Q: The target is phosphoheptose isomerase: MPPSFQAQLDASLSVLGALGHQAAQIEAIAARIRDTVLSGHMLLTCGNGGSATDAQHLAEELIGRYRGNRRALPAVALTADSAALTCIANDFGYEAVFARQVEGLGRPGDLLVCFSTSGNSPNIIAALRAARARGVGSIALLGKDGGAARTLADLALVVPATDTARIQEAHLQVLHYICEVVEVAMV

The starting antibody Fv, numbered sequentially along each chain, is: VH: QVQLVQSGAEVKKPGSSVKVSCKASGYTSMYHEQHWVRQAPGQGLEWMGIIFLISGEAYYNQRFKGRVTITADESTSTAYMELSSLRSEDTAVYYCARDDLFINVMAYWGQGTLVTVSS VL: DIVMTQTPLSLSVTPGQPASISCRSSQSLPERNGPSTRHWYLQKPGQSPQLLIYKQSNKFSGVPDRFSGSGSGTDFTLKISRVEAEDVGVYYCMQDDRGSITFGQGTKLEIK

Modelled complex:
Amino acid sequence: MPPSFQAQLDASLSVLGALGHQAAQIEAIAARIRDTVLSGHMLLTCGNGGSATDAQHLAEELIGRYRGNRRALPAVALTADSAALTCIANDFGYEAVFARQVEGLGRPGDLLVCFSTSGNSPNIIAALRAARARGVGSIALLGKDGGAARTLADLALVVPATDTARIQEAHLQVLHYICEVVEVAMV
Amino acid sequence: QVQLVQSGAEVKKPGSSVKVSCKASGYTSMYHEQHWVRQAPGQGLEWMGIIFLISGEAYYNQRFKGRVTITADESTSTAYMELSSLRSEDTAVYYCARDDLFINVMAYWGQGTLVTVSS
Amino acid sequence: DIVMTQTPLSLSVTPGQPASISCRSSQSLPERNGPSTRHWYLQKPGQSPQLLIYKQSNKFSGVPDRFSGSGSGTDFTLKISRVEAEDVGVYYCMQDDRGSITFGQGTKLEIK
Repeated sequence: MPPSFQAQLDASLSVLGALGHQAAQIEAIAARIRDTVLSGHMLLTCGNGGSATDAQHLAEELIGRYRGNRRALPAVALTADSAALTCIANDFGYEAVFARQVEGLGRPGDLLVCFSTSGNSPNIIAALRAARARGVGSIALLGKDGGAARTLADLALVVPATDTARIQEAHLQVLHYICEVVEVAMV
Repeated sequence: QVQLVQSGAEVKKPGSSVKVSCKASGYTSMYHEQHWVRQAPGQGLEWMGIIFLISGEAYYNQRFKGRVTITADESTSTAYMELSSLRSEDTAVYYCARDDLFINVMAYWGQGTLVTVSS
Repeated sequence: DIVMTQTPLSLSVTPGQPASISCRSSQSLPERNGPSTRHWYLQKPGQSPQLLIYKQSNKFSGVPDRFSGSGSGTDFTLKISRVEAEDVGVYYCMQDDRGSITFGQGTKLEIK
């Protein structure tokens, strides 16, 4: 039998409601992203699958626009260049697809934002390690128990849910909050 | 599981230099970080420096003031620590140590290399 | 540099009894969902150091359940619930915050 829409909606509301218990961490993450891009440093984003789309969504809201017209802000999604992805995967392994881009593009003062529902994907772990090696700051938006990424990133948010879809809904809510924080600072 | 095997013990005169090798085998990754730690006889552990294998960049404890050089050769899976202008107080066991990839903490240690500095 | 101060420096314990080793950092270390930078090592006689507890309270692979770590702010504690003969050696706390690494001075554990 198909699941009840009301039951799924209730699960989503429950997970989103629980984010309120982490408001201070979410505010700290948003402030770090705001300060990075407003100072002219690059935001690098990455993730796998649905989390790759979250990474691209955040980057486009900054280099494009979220709501009002304002100057472009420096952001790039490491998921977007398919030629780079296939080249790196073929020559260095799929573990390296984000890390090699961090190595080449990242500079001290820049910030890597990873979206990962498990926090254990090898290419996310490698990206966090490459950021550390380059003096690039790191933020991880996670779910479940946060995995290894929880303690490798400089700041982490762990959505306390096990369903990937619910975790990604929460990540989108946080992503839009980040965009609001940046927008207000630009006025 | 990574295993680290270091070069053998050395006896050196004051003012000379020593280069200790550390060969890794088993599971390895260019995203590992490798450290050098020394221990003088009857003393505690002293961190000397780190090399990031992905970039080859090294960073040092400033107490050594440019006397230490850490390098790595990926083709042989071997890292090196060179300590120059040796003094008698540099007599110690020198360890290489590699972090665990997922926890980023020194977890895998070589067997140690005794360097004795005497006339 | 962050100074790590261990107490006691020497500890003599009857087998089967608990033991506790304290470590204090000269400044506060991170405690939340970011990196935790405090760890514990054991160096058994004639051996290389081995990792016991990483990131404050996590047991490394193969470490017996009788070992536990805790703490907050500047104060950190390693506990052994029931000391065994194989636990003899020197225990070091370590921090790795912000590109520097410092060890405590060590605590020698002996069996009475």

A: Every structure and change in binding discussed here is predicted, not measured.

Q: Do heavy-chain Y31N and L101E improve binding?

A: No, predicted binding is far worse. Originally, Y31 rests against target E95, A99, A126 and R129, and L101 also meets R129. The variant cannot be placed reliably, perhaps because polar side chains replace two hydrophobic contact surfaces.

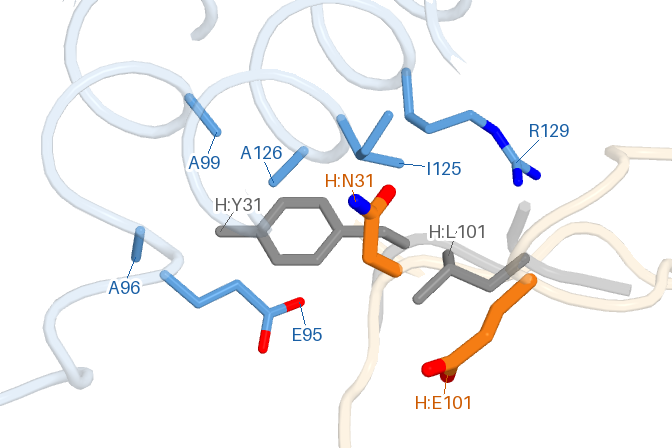
Heavy-chain Y31N and L101E are overlaid on the earlier pose, old side chains gray and new orange, with target E95, A99, A126 and R129 in blue. These views use one predicted model apiece and draw its polar contacts as dashes; the discussion ignores those that don't recur across predictions.

Q: Do heavy-chain Q34M and N104A with light-chain R38L reduce affinity?

A: Yes, predicted affinity drops sharply, leaving no dependable pose. Alanine cannot keep N104's hydrogen bond to target R132. Q34 and R38 have no stable target contacts but might support the binder's loops, so the blame is unclear.

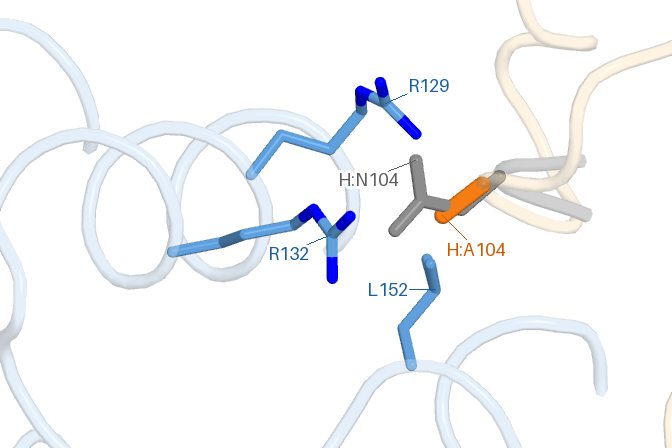
Heavy-chain N104A is shown with target R129, R132 and L152.

Q: Are heavy-chain E33Y and N104I with light-chain P35N likely to reinforce the interaction?

A: No, it is predicted to be badly undermined, with the pose uncertain. Tyrosine lacks the charge behind E33's salt bridges to target R129 and R132. Isoleucine removes N104's polar amide, and asparagine replaces a rigid proline lying against target A153 and D154. Any could contribute.

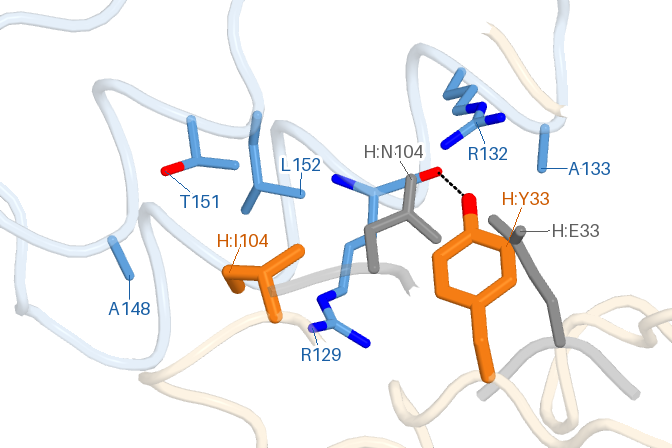
Heavy-chain N104I and E33Y appear with target R129, R132 and L152.

Q: Does binding improve with heavy-chain Y31F and N104H?

A: No, it is computed to be much worse. Phenylalanine keeps Y31's ring but loses its hydroxyl, while histidine adds bulk where N104 meets target R129, R132 and L152. With no trustworthy pose, the contacts cannot say which matters.

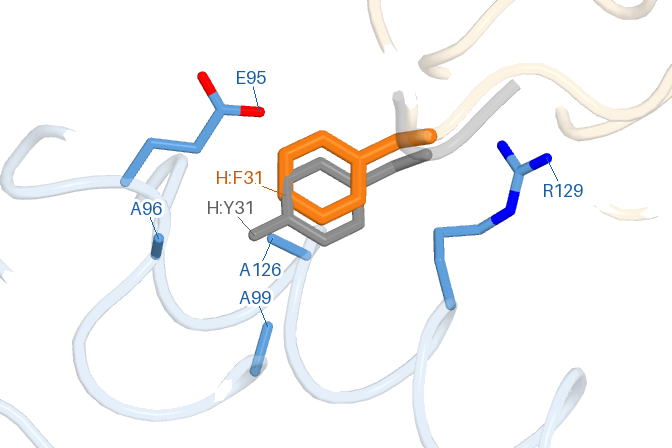
Heavy-chain Y31F is overlaid on the earlier pose near target E95, A99, A126 and R129.

Q: Does affinity fall with heavy-chain N104W and light-chain N33Y and P35F?

A: Yes, predicted affinity falls steeply, and no clear pose emerges. The original residues lie against target L152, A156 and A153, respectively, among other neighbors. Large aromatic rings may overcrowd this stretch.

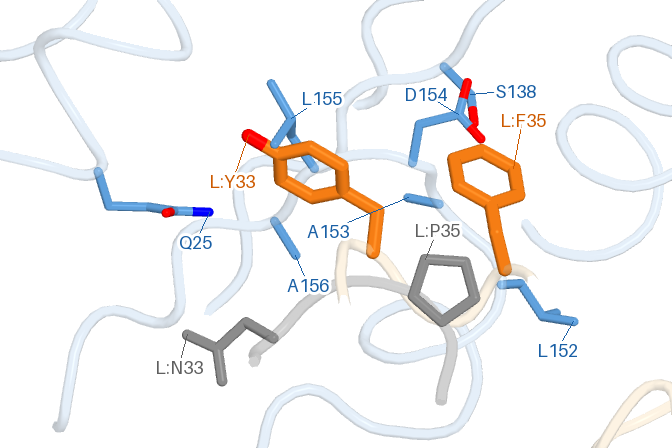
Light-chain N33Y and P35F are overlaid on the earlier pose beside target A153, D154 and A156.

Q: Is the interaction reinforced by heavy-chain E33R and D99E with light-chain K55L?

A: No, the modelled interaction is far weaker, its geometry unresolved. E33 and D99 both pair with target R129, and E33 also with R132, so E33R plausibly turns attraction into repulsion. D99E lengthens the other acid, and leucine cannot make K55's hydrogen bonds to target T151.

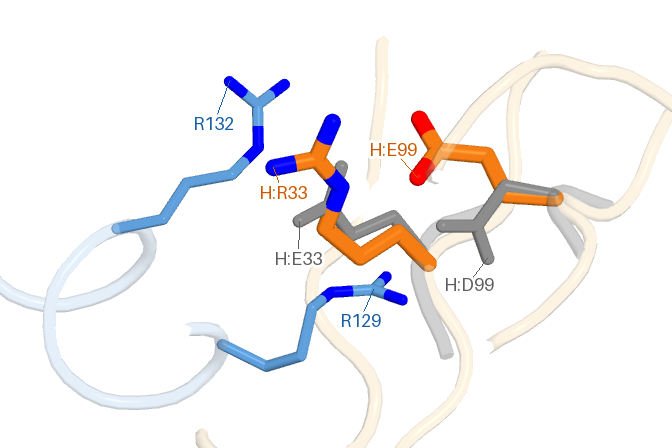
Heavy-chain E33R and D99E are overlaid on the earlier pose with target R129 and R132.

Q: Do heavy-chain S55N and L101F improve binding?

A: Yes, predicted binding improves, and this variant replaces the starting design as the incumbent. F101 keeps leucine's packing and backbone hydrogen bond with target R129 and also reaches E95, P122, I125 and A126. N55 only grazes target A133, so the broader ring is the likelier cause, though it is not tested alone. Elsewhere, heavy-chain S29 gains a hydrogen bond to target E95, while heavy-chain E33 loses its R129 salt bridge.

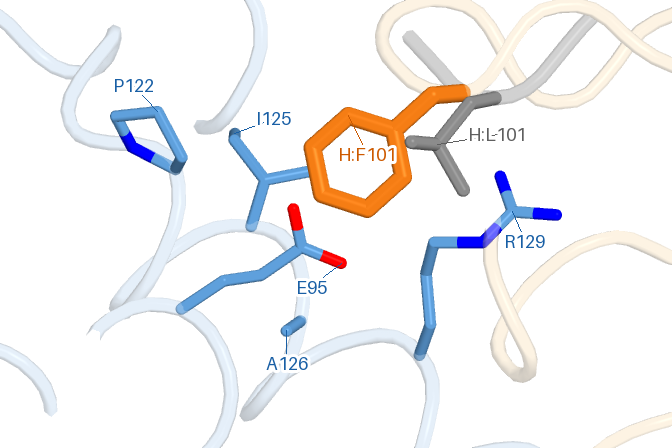
Heavy-chain L101F is shown among target E95, P122, I125, A126 and R129.

Q: Do heavy-chain Y31Q, I54H and F102H reduce affinity?

A: Yes, expected affinity is far below the incumbent's, with no credible pose. Y31 covers target A96, A99 and A126, I54 meets target E103 and A130, and F102 meets target I125 and A148. More polar replacements probably suit these largely nonpolar helix surfaces poorly.

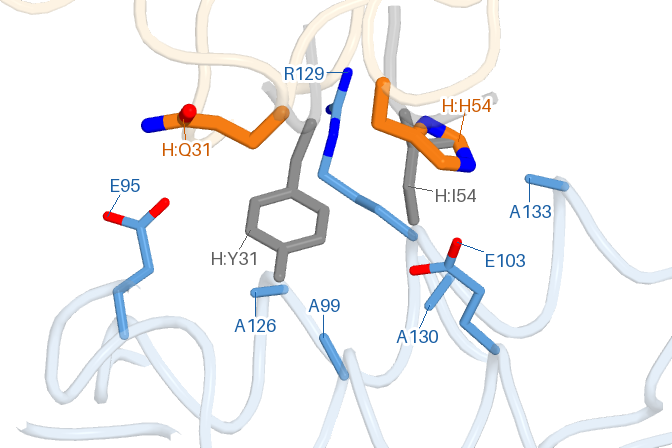
Heavy-chain Y31Q and I54H are overlaid on the earlier pose near target A99, E103, A126 and A130.

Q: Are heavy-chain M30R and H32Q with light-chain P35V likely to strengthen the interaction?

A: Yes, it is predicted to strengthen, and all three join the incumbent. M30 hardly reaches the target, whereas R30 forms a salt bridge with target E103. V35 adds target R150 to proline's T151 contact, and position 32 stays marginal. Heavy-chain Y31 and N55 gain hydrogen bonds to target E103 and the A133 backbone, respectively. Heavy-chain E33 regains its bridge to target R129, though heavy-chain N104 loses its bond to R132. The credit may be shared.

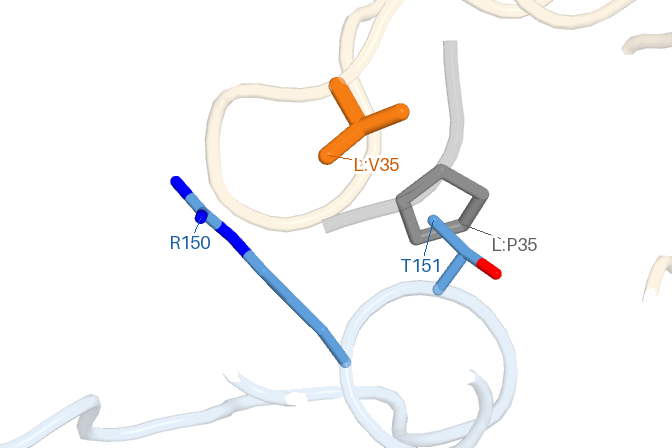
Light-chain P35V appears with target R150 and T151, the old binder overlaid on the new pose.

Q: Does heavy-chain N104A with light-chain G99Y improve binding?

A: No, the prediction is roughly neutral, so the incumbent stays. Alanine only brushes target R129 and L152, where N104 packs, and light-chain position 99 skims target R132 either way. N104's amide thus seems dispensable in this setting.

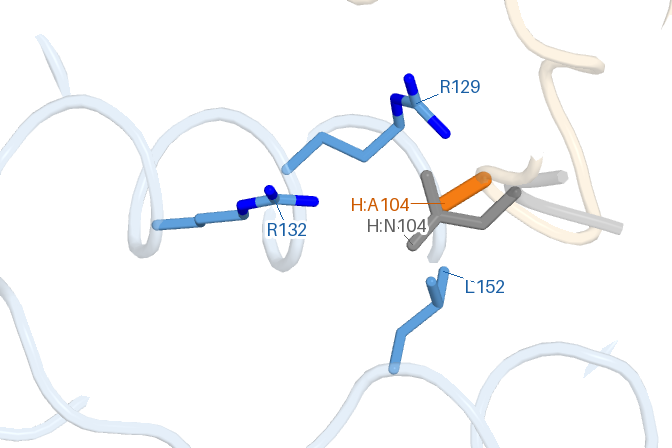
Heavy-chain N104A is drawn beside target R129, R132 and L152.

Q: Is affinity reduced by heavy-chain S29F, D99E and N104V?

A: Yes, computed affinity decreases. F29 loses serine's hydrogen bond to target E95, and heavy-chain F101 loses contact with E95 too. E99 keeps the salt bridge to target R129, while V104 trades packing on R129 for target T151. The losses around E95 offer one plausible explanation.

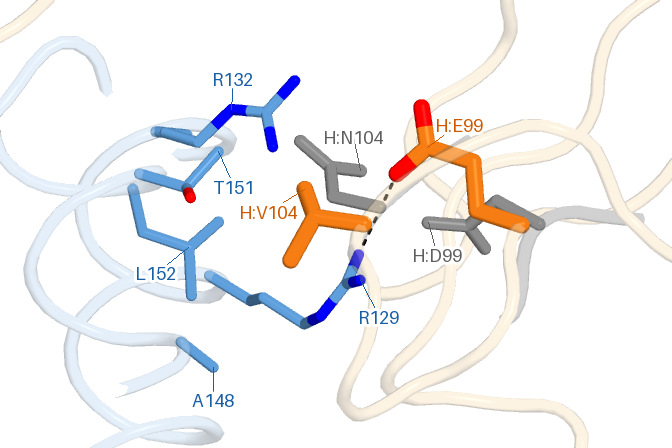
Heavy-chain N104V and D99E are shown with target R129, T151 and L152.

Q: Are heavy-chain Y31I and E57F with light-chain K55A likely to reinforce the interaction?

A: No, it is predicted to weaken greatly. I31 still meets target A126 and R129 but loses A96, A99, A130 and the hydrogen bond to E103. A55 gives up lysine's hydrogen bond and packing with target T151, while position 57 remains peripheral. Shorter side chains at 31 and 55 probably loosen two separate patches.

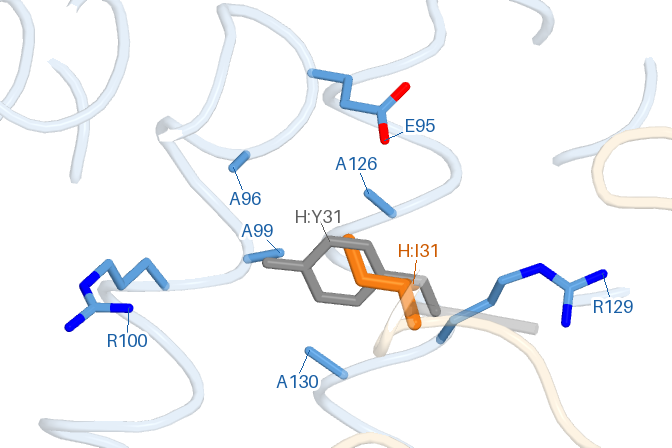
Heavy-chain Y31I appears among target A96, A99, A126, R129 and A130.

Q: Does binding improve with heavy-chain E57K and light-chain T37L and G99Y?

A: Yes, modelled binding improves, making this variant the incumbent. L37 settles against target T151, whereas threonine has no lasting contact. K57, like the glutamate, only grazes target A133, and Y99 makes no consistent contact. Leucine's added packing is the most visible explanation, but it is not isolated.

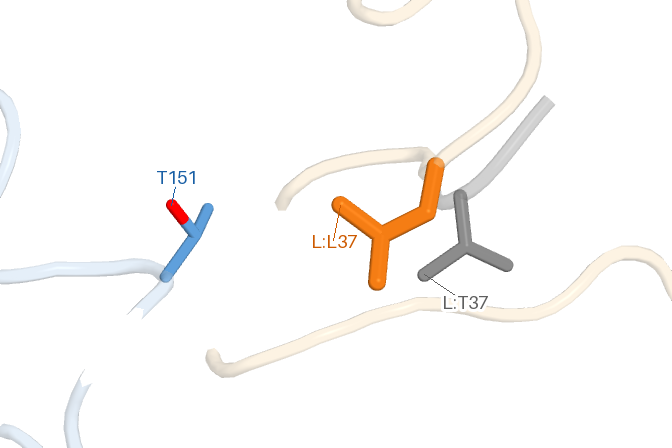
Light-chain T37L is shown with target T151.

Q: Do heavy-chain D99W and light-chain N33Q and R98V lower affinity?

A: Yes, predicted affinity is far lower. W99 forfeits the salt bridge to target R129, and heavy-chain E33 loses its bridge to target R132. Q33 still hydrogen bonds to the target backbone and adds target Q25. V98 removes a positive charge near R132 but loses a backbone hydrogen bond to it. The lost salt bridges probably outweigh any gains.

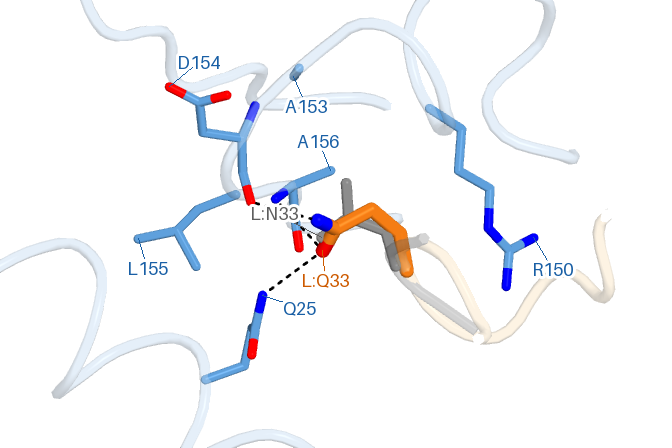
Light-chain N33Q appears with target Q25, R150, D154 and A156.

Q: Which design is best overall?

A: The incumbent, carrying heavy-chain M30R, H32Q, S55N, E57K and L101F and light-chain P35V, T37L and G99Y. Its interface is confidently modelled, and it is predicted to bind far better than the start: VH: QVQLVQSGAEVKKPGSSVKVSCKASGYTSRYQEQHWVRQAPGQGLEWMGIIFLINGKAYYNQRFKGRVTITADESTSTAYMELSSLRSEDTAVYYCARDDFFINVMAYWGQGTLVTVSS VL: DIVMTQTPLSLSVTPGQPASISCRSSQSLPERNGVSLRHWYLQKPGQSPQLLIYKQSNKFSGVPDRFSGSGSGTDFTLKISRVEAEDVGVYYCMQDDRYSITFGQGTKLEIK

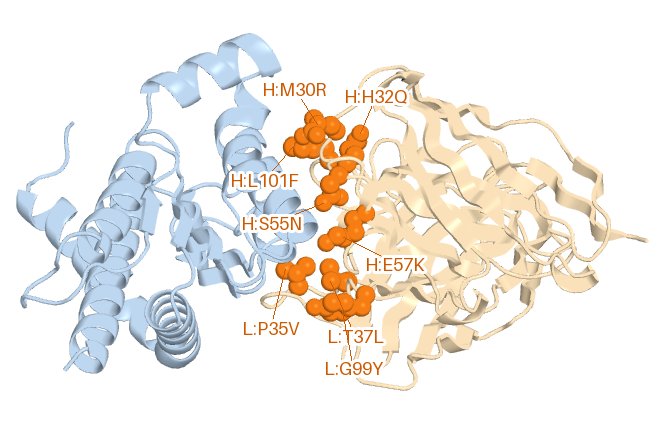
The final complex shows the target in pale blue and the binder in pale orange, with substituted side chains as orange spheres.

Q: What does this target want from a binder?

A: The predictions favor acids at heavy-chain 33 and 99, facing target R129 and R132. They favor aromatic rings across the neighboring helices: heavy-chain Y31 over the alanines, and F101 and F102 over target P122 and I125. Heavy-chain S29 and R30 supply a hydrogen bond and a positive charge to target E95 and E103. Around target T151, they favor nonpolar light-chain V35 and L37 and hydrogen-bonding K55, with light-chain N33 bonding to the nearby target backbone.

Because substitutions come in groups, these individual preferences are inferences. The predictions argue against removing or reversing the acids, trading the aromatic rings for smaller or more polar side chains, and crowding several large rings against target L152 through A156.